Q: The target is a protein from Candidatus Hydrogenedentes containing a GreA/GreB transcription elongation factor C-terminal domain. Its sequence is: MSTRQIVVTERDCETLHKRIELLTGGVDEDSWSSVRRLNEELNHATILHGEPVPDDVVTMNSSLILQDTQTHRERLCTLVYPGFLSGAPDHISVLSPLGTALLGSRVGETLVYEKDGGERRAVVVDIVYQPEAEGHAFL

The starting design is a 69-residue minibinder: SSLEEYREQARLILDAFKKLIENIGDPELENKIEEVEELVENAESDEDFEIIEELIIELYRAIKRALAQ

The predicted pose of the binder on its target:
């Protein structure tokens, strides 16, 4: 019911739409719950059209420290495009529940996402690498 | 391969760390970054990268403490 508003760069938004089209063949994309969930977030996102990206926003290909709120364990995660997944455990697809929650989130934000049929909570502790901050947005 | 993706991302992170500390003049931090870079180049398994990721988190925290001084 509640729709949070996230900040996404125009480049990431355009690239996401292109990657989803390639992955699905452009057919019945909204029939996949993961694609529908991501599109709902993007439909309500604030799109940056060339403005500077705040350095506390998770963008595509950002690496961040994520802390599970129950165990307090921290891990290094990277938010990645669909179809670039190599089976790496800490490369989080944007189509996963966690990945959709990460996109456009801010440092300090508590994320709520589904895992294994239950609700999980994690905190974005800090962003250790943001491509836009390093001039690497097209890598 | 997934190992090369981990390796490339770790390189990007460590290059960003070098930029963060370039004006601090802290040889211990500089040496630590170089040590982790060597581990990245020699990593041969997912388990190696799990260790490297923990070291990256520790290193990042040390850098943040130094920058807060």

Where does it sit?

A: Its first and third helices lie across target strands bearing Ile65, Leu76, Val128 and Tyr129, alongside polar Asn61 and Ser63 and acidic Glu74 and Asp126. All structures and binding outcomes here come from computation, not measurement.

Q: Take the start as the reference, replaced whenever a design improves on it. What does binder Leu12 to Met do?

A: Leu12 rests on target Tyr129, and the edit is predicted to diminish binding. Met keeps that contact and reaches target His136, but binder Ile13 loses target Val128. Extra reach may come at the expense of nearby packing.

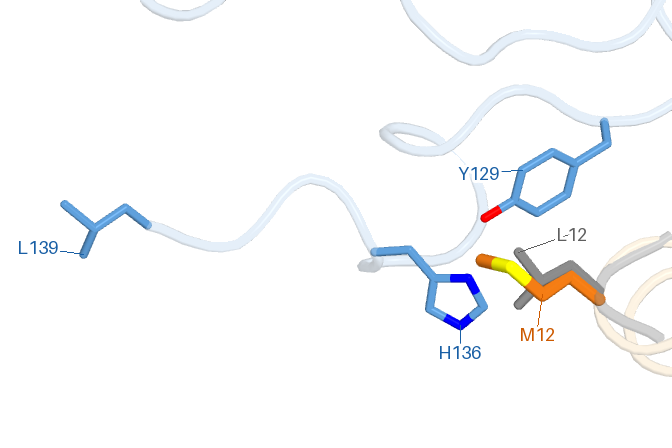
Leu12 to Met, with the old side chain gray, the new one orange, and target Tyr129 and His136 blue. In every panel, a dashed line is a polar contact in that particular model; a bond that most other predictions lack is treated as absent in the text.

Q: What about Ser2 to Leu with Tyr60 to Phe?

A: Ser2 grazes target Ser86, while Tyr60 lies against target Ile65, Asp126 and Val128, hydrogen bonding to Asp126. The pair scores level with the reference and is not kept. Leu meets target Ala88, and Phe still covers Asp126 and Val128. The hydroxyl may be dispensable, though the edits could offset each other.

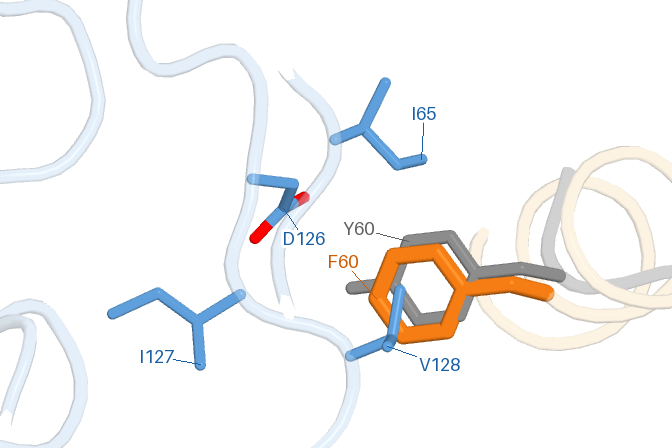
Tyr60 to Phe beside target Ile65, Asp126 and Val128.

Q: And Glu5 to Tyr?

A: Glu5 only brushes target Ser86 and His91. This design is expected to be a weaker binder. Tyr settles against His91, but binder Gln9 loses its contacts with target Asn61 and Thr78, suggesting that the ring disturbs a more useful neighbor.

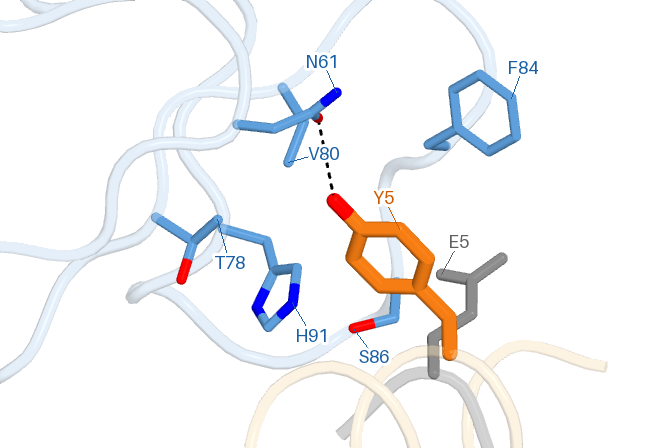
Glu5 to Tyr near target Asn61, Thr78 and His91.

Q: How does Tyr60 to Lys fare?

A: Tyr60 spans target Ile65, Asp126 and Val128. The design scores far below the reference, and the binder cannot be placed reliably. Lys could in principle pair with Asp126, but probably cannot replace the ring's broad surface.

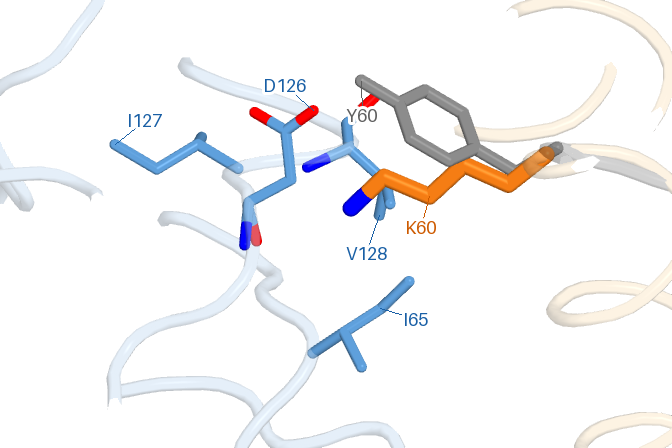
Tyr60 to Lys, laid onto the earlier design's pose, near target Ile65, Asp126 and Val128.

Q: What happens with Gln9 to Leu?

A: Gln9 hydrogen bonds to the target's Asn61 backbone and Ser63, and leans on its Thr78. The edit is predicted to be severely damaging. No dependable bound arrangement emerges, plausibly because a Leu side chain cannot make those bonds.

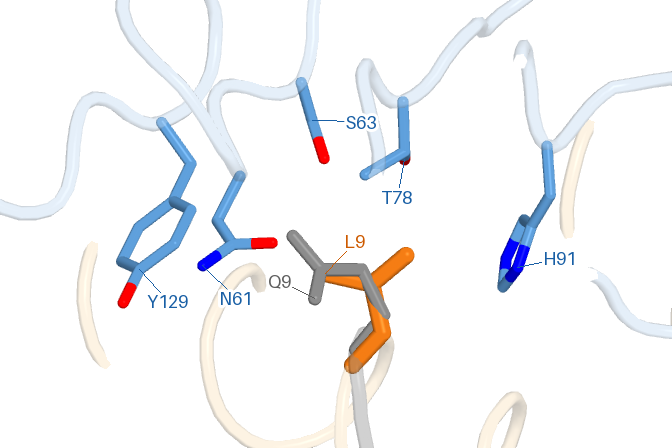
Gln9 to Leu near target Asn61, Ser63 and Thr78.

Q: And Gln9 to Arg?

A: This replaces the same partner of target Asn61, Ser63 and Thr78. It is predicted to boost binding and becomes the reference. Arg preserves those contacts and adds target Tyr129, which binder Ile13 gives up. Its long stem and donor-rich tip seem to combine packing with hydrogen bonding.

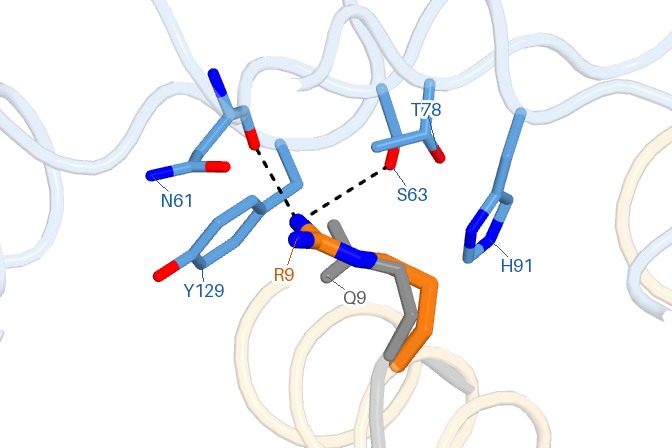
Gln9 to Arg among target Asn61, Ser63, Thr78 and Tyr129.

Q: What does Glu50 to Gln do?

A: Glu50 has no lasting contact with the target. Predicted binding is about unchanged, so the reference stays. Gln finds no partner either, which probably explains why the charge matters little.

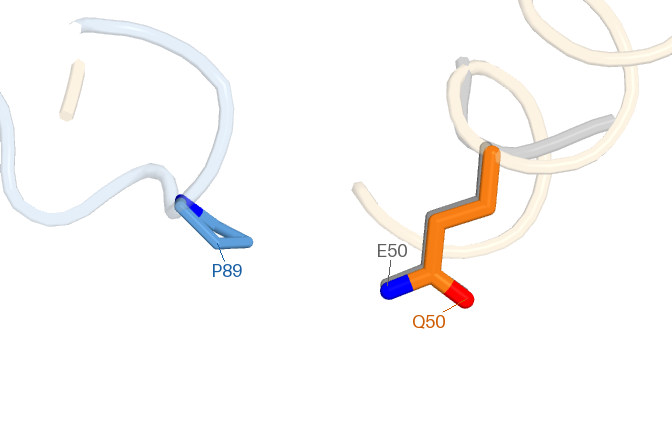
Glu50 to Gln with target Pro89.

Q: What about Glu53 to Gly?

A: Glu53 lies against target Leu76. The design scores above the reference and takes its place. Gly hardly reaches Leu76, but binder Ile13 and Ala16 gain target Tyr129, and binder Tyr60 bonds to the target's Ile127 backbone. Binder Arg9 loses target Ser63 and Tyr129. Removing Glu may let the helices resettle, or ease repulsion from target Asp90, which is near it in the starting design.

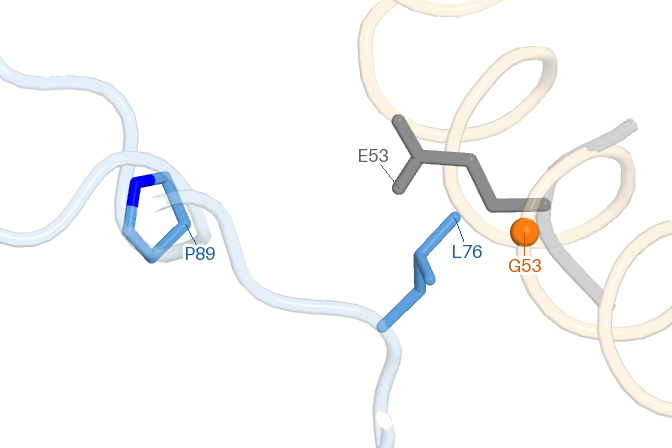
Glu53 to Gly near target Leu76 and Pro89.

Q: How about Arg9 to Met with Gly53 to Glu?

A: Arg9 now bonds to the backbone of target Asn61 and Leu139 and touches Thr78, while Gly53 skims target Leu76. The design is expected to be a much weaker binder. Met rests on target Tyr129 without those bonds. Glu contacts Leu76 and bonds to its backbone, but sits near the like charge of target Asp90. Both edits may contribute.

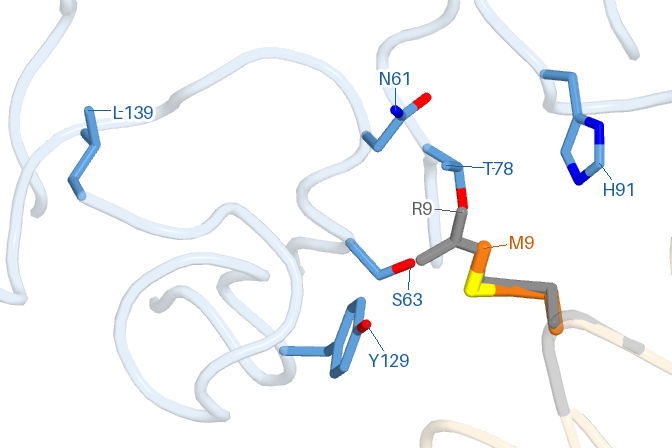
Arg9 to Met near target Asn61, Tyr129 and Leu139.

Q: And Tyr60 to Val?

A: Tyr60 covers target Asp126 and Val128, bonding to Asp126 and the Ile127 backbone. The edit is predicted to diminish binding. Val touches target Ile65 and Phe138 instead, and contacts along the binder's first helix shift. It seems too short to fill the ring's place.

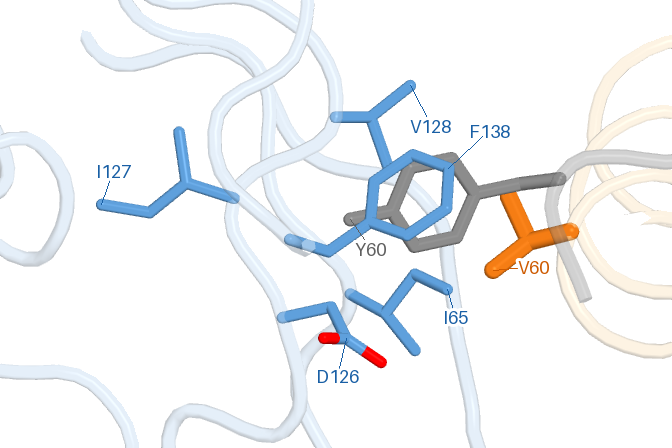
Tyr60 to Val with target Ile65, Asp126, Val128 and Phe138.

Q: What comes of Glu54 to Leu with Tyr60 to Phe?

A: Glu54 has no stable target partner, and Tyr60 has the contacts just described. Together the edits are predicted to be advantageous, and both enter the reference. Leu brushes target Glu74, while Phe stays on target Asp126 and Val128 without hydrogen bonds. The contacts do not explain the gain, and neither edit can take sole credit.

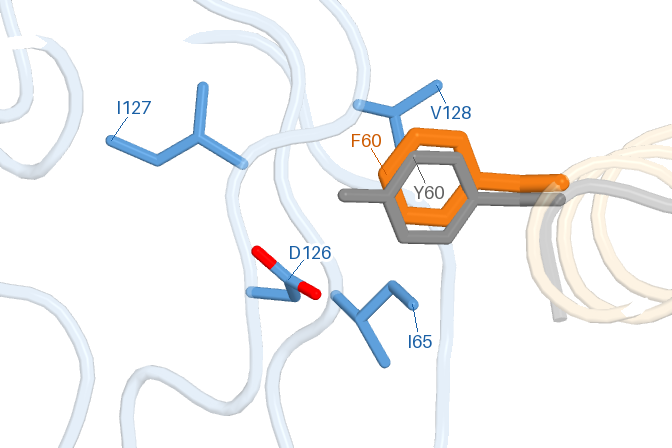
Tyr60 to Phe beside target Asp126, Ile127 and Val128.

Q: What about Ser2 to Ala?

A: Ser2 sits against target Ala88. The design scores about the same, so Ser stays. Ala lightly touches target Leu85 and Ala88, and binder Glu5 picks up Leu85. This end of the helix appears permissive.

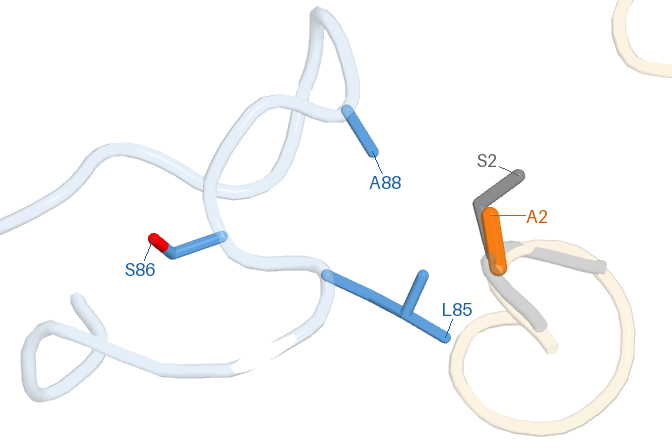
Ser2 to Ala near target Leu85 and Ala88.

Q: And Ala10 to Asp?

A: Ala10 makes no persistent target contact. The edit is predicted to be damaging. Asp grazes target Leu76, while binder Arg9 loses its bond to target Asn61 and binder Ala16 leaves target Glu134. A charge beside a hydrophobic residue may unsettle the helix's placement.

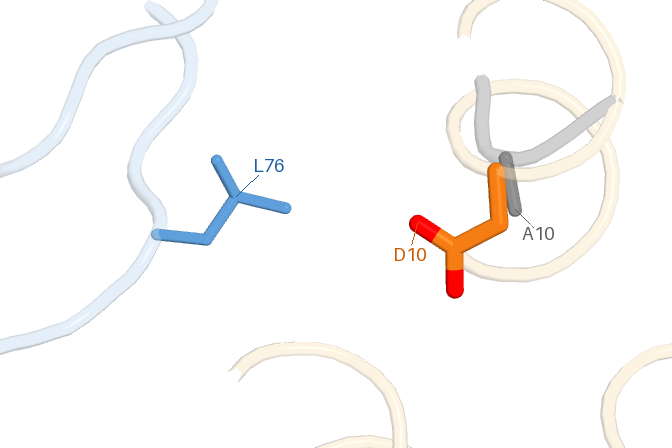
Ala10 to Asp near target Leu76.

Q: How does Glu5 to Ala compare?

A: Glu5 just reaches target His91. The edit is predicted to be tolerated, without a gain, and is not carried forward. Ala rests on target Leu85. A small residue apparently fits here more easily than Tyr.

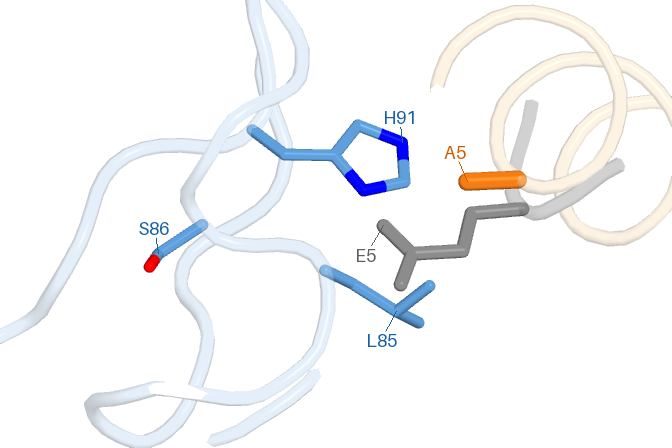
Glu5 to Ala near target Leu85 and His91.

Q: What about Leu54 to Arg with Phe60 to Met?

A: Leu54 skims target Glu74, and Phe60 covers target Asp126 and Val128. The pair scores below the reference. Arg finds no steady partner, despite the nearby acid. Met keeps Phe's contacts and adds target Ile65, but binder Ile13 and Ala16 lose target Tyr129. That loss may matter, though the edits' effects cannot be separated.

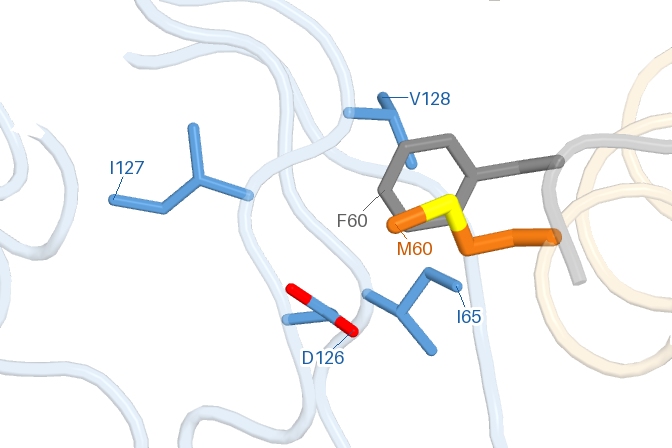
Phe60 to Met beside target Ile65, Asp126 and Val128.

Q: And Phe60 to Asn?

A: Removing the ring from target Asp126 and Val128 this way is expected to give a weaker binder. Asn hydrogen bonds to Asp126 and touches target Ile65 and Val128. However, binder Ile13 and Ala16 again lose target Tyr129, and binder Ile57 loses target Leu76. The ring may seat both helices in a way that a hydrogen bond cannot.

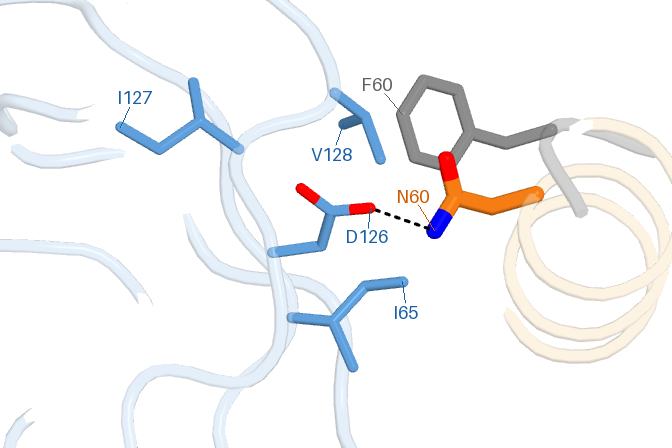
Phe60 to Asn beside target Ile65, Asp126 and Val128.

Q: What does Leu12 to Trp do?

A: Leu12 still rests on target Tyr129. The edit is predicted to diminish binding sharply. Trp also touches Tyr129, and binder Arg9 gains a bond to target Asn61, so the contacts leave the drop unexplained. With Met also disfavored, Leu's shape may simply fit best.

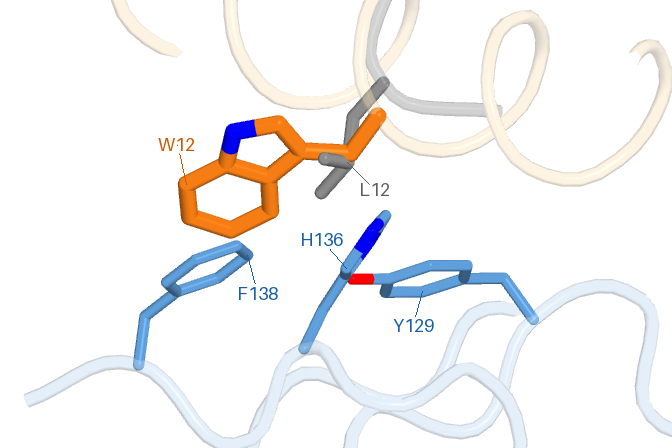
Leu12 to Trp near target Tyr129, His136 and Phe138.

Q: How about Glu8 to Tyr?

A: Glu8 has no regular target partner. The design scores on a par with the reference, which stays. Tyr only brushes target Leu139, probably burying too little surface to matter.

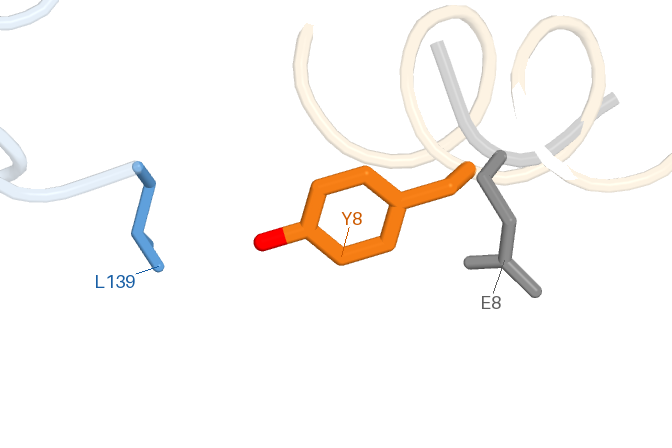
Glu8 to Tyr near target Leu139.

Q: And Glu47 to Arg?

A: Glu47 lies clear of the target. Predicted binding is essentially unchanged, and the edit is not kept. Binder Ile13 loses target Tyr129, but Arg itself seems too distant for the reversed charge to count.

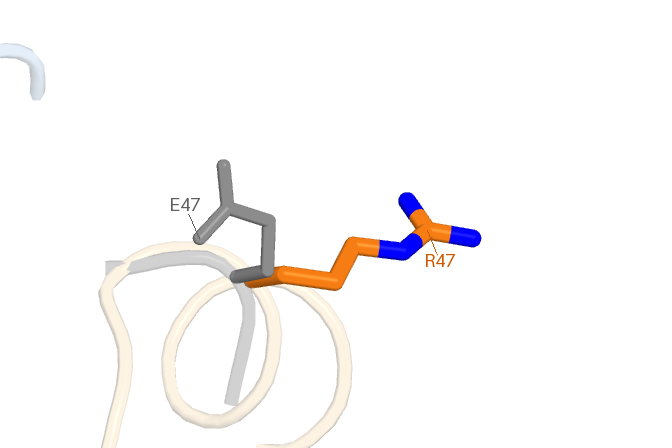
Glu47 to Arg, with no target residue close enough to draw.

Q: Which design is best overall?

A: The one carrying Gln9 to Arg, Glu53 to Gly, Glu54 to Leu and Tyr60 to Phe. It is expected to be a far stronger binder than the start, and its interface is predicted with confidence. Its sequence is: SSLEEYRERARLILDAFKKLIENIGDPELENKIEEVEELVENAESDEDFEIIGLLIIELFRAIKRALAQ

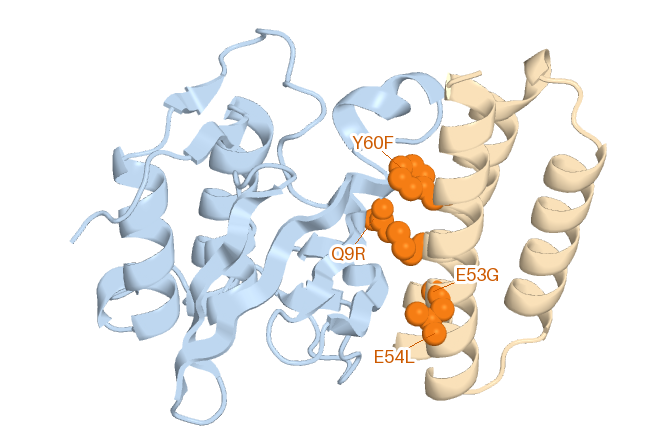
The final complex, with the target pale blue, the binder pale orange, and side chains that differ from the start as orange spheres.

Q: What does this target want from a binder?

A: The predictions favor a hydrogen bond donor at binder position 9, preferably Arg, reaching the target's Asn61 backbone. They also favor an aromatic ring at position 60 over target Asp126 and Val128, Leu at 12 against target Tyr129, and Gly over Glu at 53. Leu54 is supported only together with Phe60.

Other modelled contacts are not tested by edits. Binder Tyr6 meets target Ala88 and His91, binder Ile13, Ala16 and Phe17 cover the target's Val128 and Tyr129 patch, and binder Ile56 and Ile57 rest on target Leu76. Binder Arg61 and Lys64 form salt bridges with target Glu74 and Asp126, respectively.

On the binder, the predictions disfavor nonpolar residues at 9, nonaromatic ones at 60, Met or Trp at 12, Asp at 10 and Tyr at 5. Changing the charge at outlying positions 8, 47 or 50 offers no predicted gain.